# A helical minibinder against a GNAT family acetyltransferase

The binder covers a patch of helices and loops on a GNAT family acetyltransferase from Gammaproteobacteria. Arginines line one side of this surface and acidic residues another, with proline, leucine, isoleucine and phenylalanine side chains exposed among them. The 83-residue binder lays two helices across it. All structures and binding effects here are computed, and however plausible, none has been measured.

Target sequence: MSIYELEHAVFRETKKTFNLNSFEENKLALVCLINQAHTDINIYSHTLNPLVFDTEAVIFACEQFCLKNHRTHINILVNETRPITRISHRLLGLSHRFSSSISFKKVAAASPPREDDFVCFDKSAYLQIPNYQHYVGLCNFSDADRTAQFLSYFKSAWEISSPDIELRSLPL

Starting binder sequence: SEEEEEEEEEEEDEEIEALFISVLRALRRMYERATERGDEALAAALERDISYYRRLFSAFMRQMARRRRRRRRRRRRRRRRHH

The predicted pose of the binder on its target:
């Protein structure tokens, strides 16, 4: 996979599945997708792995996304909350600063289990880490059908989830 | 029970400490690779993330030490009450 091709991929146009084989590649893909998304970002993650989601570049991209306009939303759904609160994860901090634009919830026990983490960008693009314990991912800037499959699960899990009191606490 | 709560707190502290160590180790390896490639911008960004996590780890370790001291004092008080 060429880093040049990834950096020049165009949201809703580039119909290529990119394989992501390092933290740097996952971070680059995530930033590129966040920067091109228009309205909704939906993050489903077991632990919100800091090496993927708690880097300066990703946090800045999320902040800029929230500032684009009044209709942007980031929805974050996690399985495990304690690691996130105990390390003072910057996405959790950002959610407190942008409480009208970022929602953070815990997966309910009733939700069907999955081994992957995924992020959906509007209804058009995705990034998936098929095994959340590994750092190998894939993304596509234009695959509405696969994105819809991820979003179907996300919507159902989100509807039955609840805010966790630990997620409402500030890190400091 | 108070003893069960103390054991759970201790286990969680150890798990979070391990998480900090794992994150910092991975960031350092990424920094080394960026430096080897001459990618100065990436190395600088990684250095800032490393600095951020080092500060958090230091604060966590201070809090963990305080919790350990409180647990020791509570255990001593419990033993004395049973004499």

Each candidate is made from the baseline, the best design so far, and compared with it. Mutations are always in the binder.

## The arginine patch and target I87

The first candidate combines E12->Q, D13->E and R48->Y. In the baseline, E12 forms salt bridges with target R82 and R86, D13 with target R86, and R48 with target E56. The calculation strongly disfavors the trio and finds no reliable placement for the binder. Removing charges at two separate parts of the interface is a likely cause, though the individual effects cannot be separated.

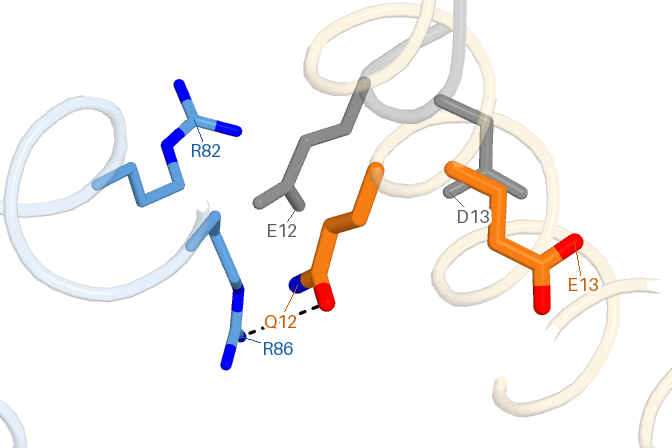
E12->Q and D13->E beside target R82 and R86, with old side chains gray, new ones orange and target residues blue. Each close-up shows one of several predicted models, with close polar atoms joined by dashes; the text counts only contacts that most of the models share.

F20->G removes a helix 1 ring that rests on target I87. Predicted affinity is much lower, and the binding geometry becomes uncertain. Glycine offers nothing to cover the isoleucine and is a poor helix former, either of which could explain the loss.

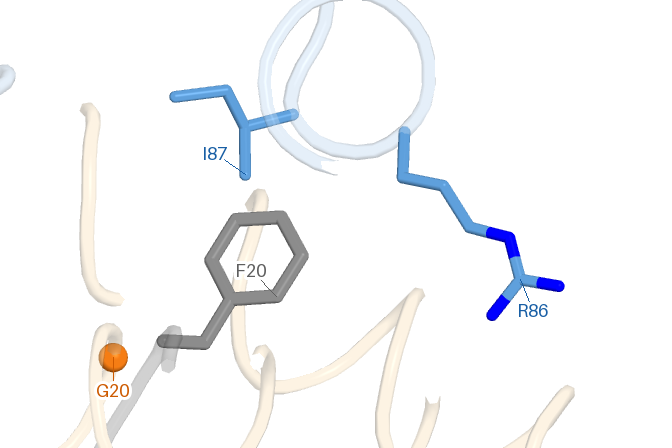
F20->G near target R86 and I87.

Next come L19->F, F20->L and L42->S. L19 grazes target P83 and I87, F20 lies on I87, and L42 only brushes target K27. This candidate comes out behind in the prediction. F19 reaches target P50, L20 keeps the I87 contact, binder L56 also meets I87, and S42 has no lasting partner. With the hydrophobic contacts largely intact, the cause is unclear.

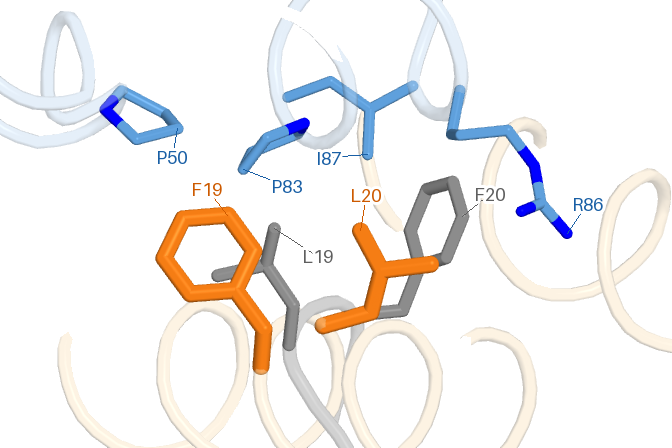
L19->F and F20->L with target P50, P83, R86 and I87.

## Hydrophobic contacts along the two helices

M30->H replaces a methionine lying against target F23 and E24. It is predicted to destabilize the complex severely. H30 still touches F23 but leaves E24, and the salt bridge from binder R33 to E24 disappears too. A flexible, nonpolar chain probably fits this spot better than a rigid, polar ring.

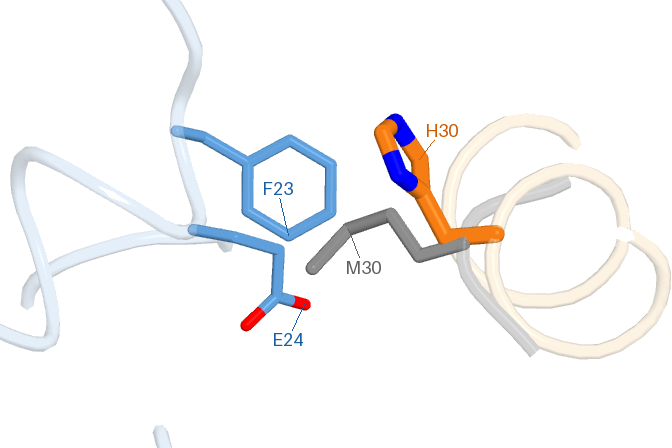
M30->H beside target F23 and E24.

F60->L alters a helix 2 residue that makes only glancing contact with target R86. The candidate falls far behind in the prediction. L60 has no consistent target contact, and binder E12 loses its salt bridge to R86. The effect may be indirect, since the old contact seems too slight to explain it.

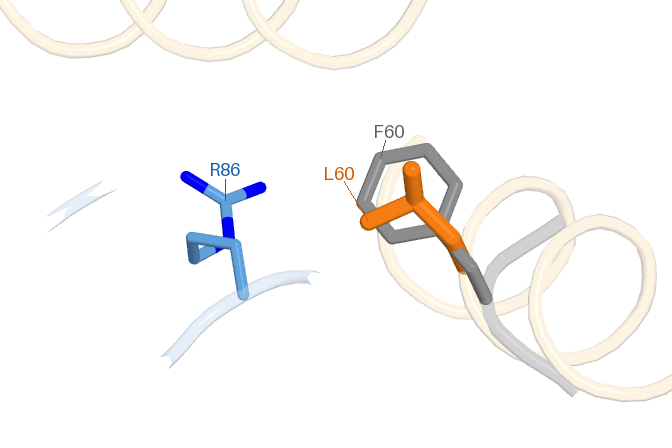
F60->L near target R86.

L27->I swaps the leucine that sits on target L51 for its isomer. Predicted affinity drops sharply. I27 still meets L51, so the contacts give no explanation. Isoleucine branches closer to the backbone, which might disturb the helix or its fit.

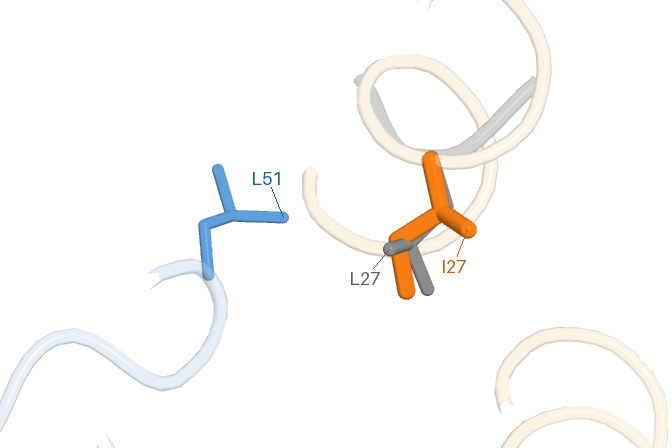
L27->I against target L51.

F20->M revisits the ring covering target I87. The calculation is essentially indifferent, and the baseline stays. M20 maintains the contact with I87. Set beside the glycine result, this suggests that the position needs hydrophobic bulk but not necessarily an aromatic ring.

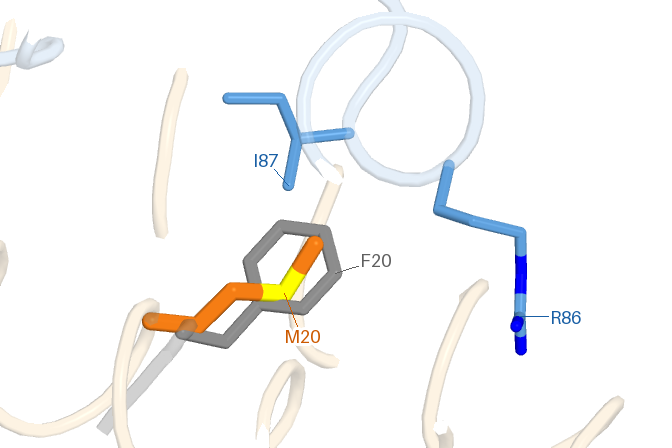
F20->M near target R86 and I87.

## Target R90 and the charged rim

Y52->H changes a tyrosine that hydrogen-bonds to the backbone of target S88 and leans on target R90. The mutation is favored by the calculation and enters the baseline. H52 gives up the S88 bond but stays against R90 and now hydrogen-bonds to it. A neutral histidine can accept a hydrogen bond from arginine, so the smaller ring plausibly supplies both packing and a polar partner.

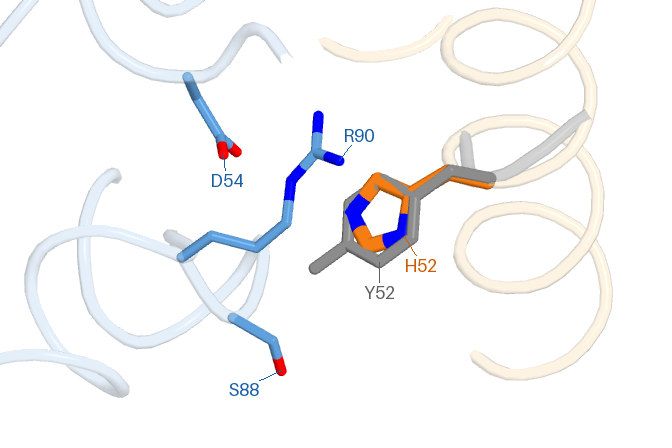
Y52->H with target D54, S88 and R90.

D13->Y, R48->K and D49->H are tried together. D13 pairs with target R86 and R48 with target E56, while D49 touches target T55, hydrogen-bonds to the E56 backbone and forms a salt bridge with target R90. The set is heavily disfavored by the calculation, which yields no trustworthy complex. Lysine preserves the charge at 48, but two acids facing arginines are gone, a likely part of the cost.

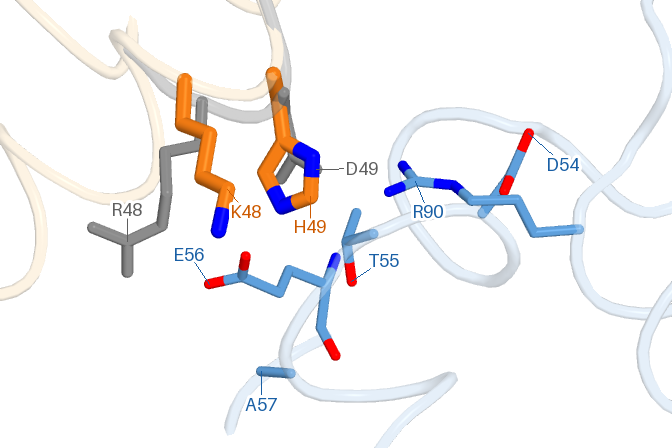
D49->H and R48->K laid onto the earlier design's pose, with target D54, T55, E56, A57 and R90.

The next candidate carries A45->G, F60->K and R67->E. A45 and F60 lightly touch target E56 and R86, respectively, and R67 sits near the like charge of R86. Predicted affinity is about level, so none is kept. G45 and E67 make no stable contact, and K60 skims target R86 and S88. Binder E15 replaces D13 as a partner for R86, and binder Y53 and L56 gain target I87, while I16 loses target P83 and V23 loses target P50. These shifts may cancel out. In this combination, at least, position 60 does without a ring.

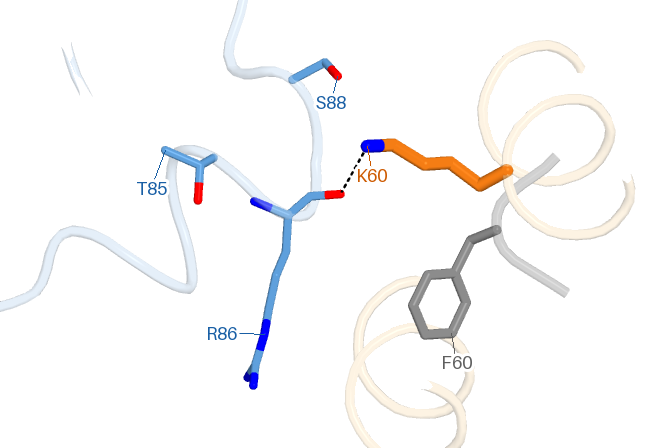
F60->K near target T85, R86 and S88.

R33->K, L46->F and Y53->L affect a salt bridge to target E24, a faint contact with target K27, and a tyrosine that both lies against and hydrogen-bonds to target D54. Together they are predicted to destabilize the complex greatly, and the binder cannot be placed with confidence. Leucine has no way to make the D54 hydrogen bond, although the other two mutations may share the blame.

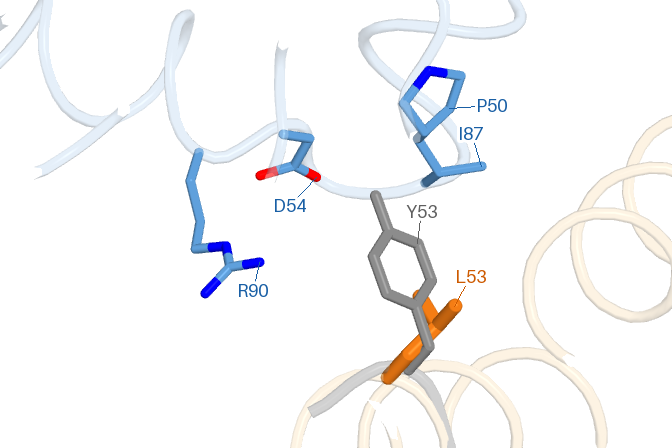
Y53->L laid onto the earlier design's pose, with target P50, D54, I87 and R90.

Another candidate joins E12->D, L19->R and L56->M. E12 bridges target R82 and R86, L19 is at the fringe of target P83 and I87, and L56 at the fringe of I87 and S88. Predicted affinity is lower. D12 retains both salt bridges, R19 settles on P83 as binder I16 loses it, M56 reaches target L172, and binder Y53 gains target P50. Placing another positive charge near the arginine patch may be costly, but no mutation is isolated.

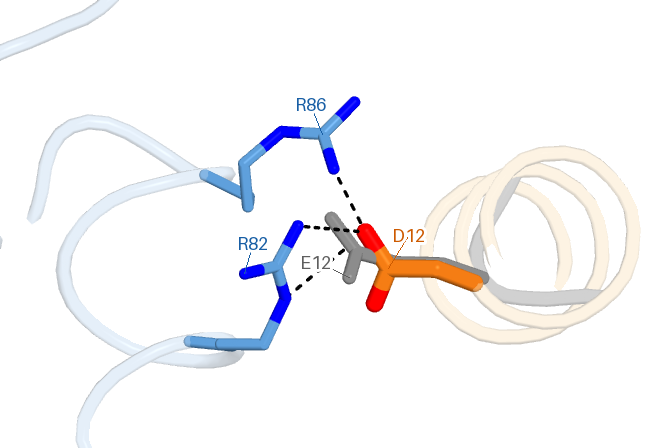
E12->D facing target R82 and R86.

L27->I returns with L46->K and R48->E. L27 rests on target L51, L46 hardly reaches target K27, and R48 pairs with target E56. The calculation puts this set far behind, with no dependable binding arrangement. L27->I was already costly alone, and the other mutations probably add repulsion by placing lysine near K27 and glutamate near E56.

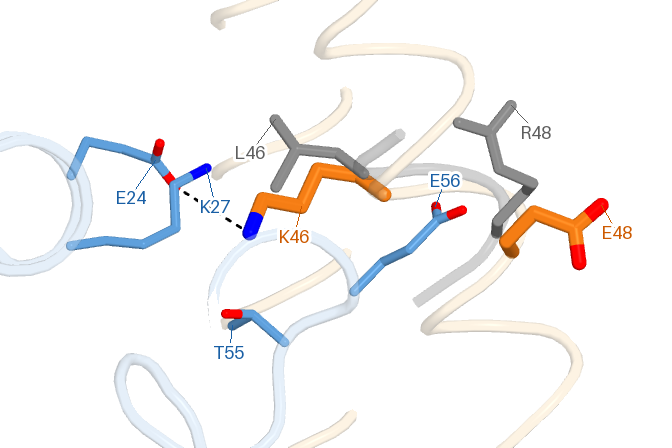
L46->K and R48->E with target E24, K27, T55 and E56.

## Target E56, E24 and the neighboring surface

A45->S adds a hydroxyl to an alanine in marginal contact with target E56. The prediction barely moves, and the mutation is not adopted. S45 does hydrogen-bond to E56, but an exposed bond of this kind may do little more than replace one with water.

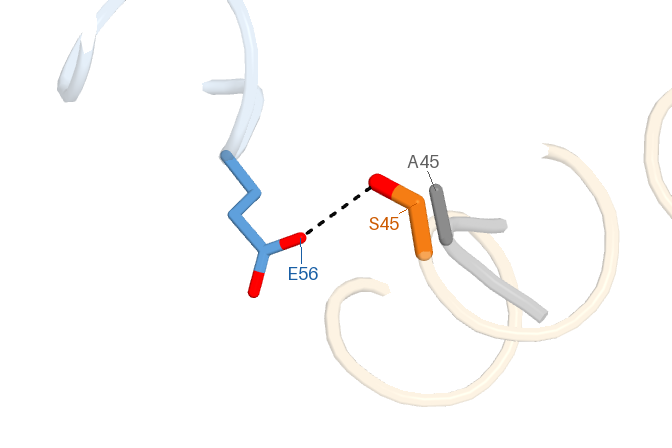
A45->S beside target E56.

A45->S is then combined with L46->H and R67->T. A45 and L46 make slight contact with target E56 and K27, respectively, and R67 lies close to target R86. This candidate comes out ahead in the prediction, and all three mutations join H52 in the baseline. S45 hydrogen-bonds to E56, H46 hydrogen-bonds to target E24, T67 stays clear of the target, and binder Y53 gains target I87. Since serine alone changed little, the gain may come from the E24 bond, from relieving repulsion with R86, or from the combination.

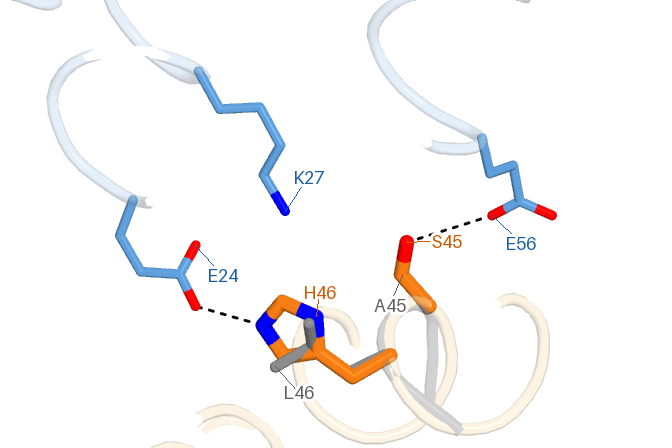
L46->H and A45->S with target E24, K27 and E56.

Of E9->I, V23->I and Q63->E, only the middle one alters a residue in steady contact, V23 on target P50. The calculation shows no clear preference, and the baseline is retained. I23 still covers P50, while I9 and E63 remain unengaged. The proline contact appears to tolerate an extra carbon.

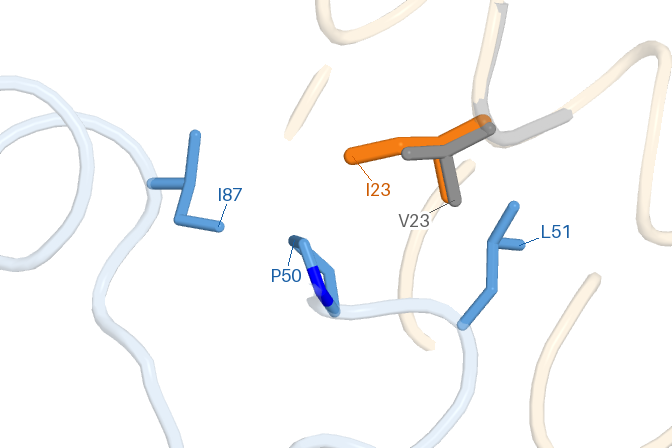
V23->I with target P50, L51 and I87.

L27->F, D49->N and F60->H come next. L27 contacts target L51, D49 engages target T55, the E56 backbone and R90, and F60 just reaches target R86. The combination is disfavored by the calculation. F27 spreads over L51 and T55, and H60 remains marginal. N49 keeps the backbone bond but leaves T55 and holds R90 by only a hydrogen bond, while binder S45 loses its bond to E56. Both the lost salt bridge and the added bulk at 27 could contribute.

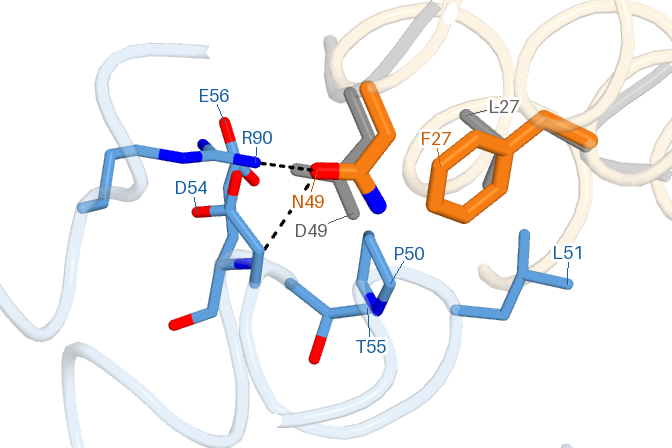
D49->N and L27->F with target P50, L51, D54, T55, E56 and R90.

D13->Q, I16->Y and S45->R change a salt bridge to target R86, packing against target P83 and R86, and a hydrogen bond to target E56. Predicted affinity is far lower. Y16 keeps its packing and bonds to the backbone of target R82, and R45 touches target E56 and A57, forming a salt bridge with E56. Binder V23 gains target L51 and binder R33 pairs with target E24. However, Q13 loses R86 and binder H46 loses E24. These losses, or crowding by the larger side chains, may outweigh the added contacts.

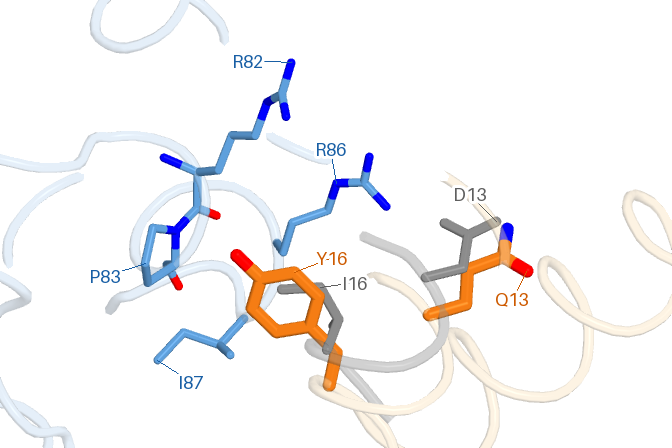
I16->Y and D13->Q with target R82, P83, R86 and I87.

## What this target wants from a binder

The best design carries A45->S, L46->H, Y52->H and R67->T. It comes out far ahead of the starting binder in the prediction, with a confidently modelled interface.

Final binder sequence: SEEEEEEEEEEEDEEIEALFISVLRALRRMYERATERGDEALAASHERDISHYRRLFSAFMRQMARTRRRRRRRRRRRRRRHH

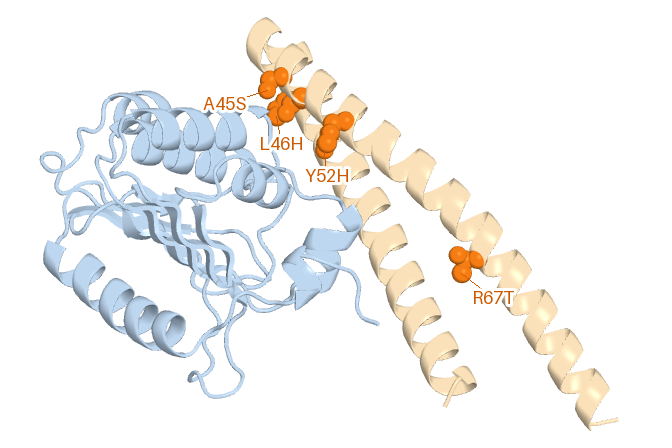
The whole final complex, with the target pale blue, the binder pale orange and the side chains that differ from the start as orange spheres.

On helix 1, the predictions favor a hydrophobic stripe: I16 on target P83 and R86, phenylalanine or methionine at 20 on target I87, valine or isoleucine at 23 on target P50, A26 and L27 on target L51, and M30 on target F23 and E24.

Around this stripe they favor complementary charges, with binder E12 and D13 at the target R82 and R86 patch, D49 at target R90, and R48 at target E56. That evidence comes from combined mutations, so each pair's share is uncertain. On helix 2, histidine at 52 against target R90 is the one gain isolated by a single mutation. Y53 holds target D54, while S45 and H46 bond to target E56 and E24 and are favored as a group with an uncharged residue at 67.

The predictions argue against glycine at 20, isoleucine at 27, histidine at 30 and leucine at 60, and more tentatively against removing paired charges or placing like charges together. An added contact does not by itself raise predicted affinity, and even a conservative swap can lower it sharply.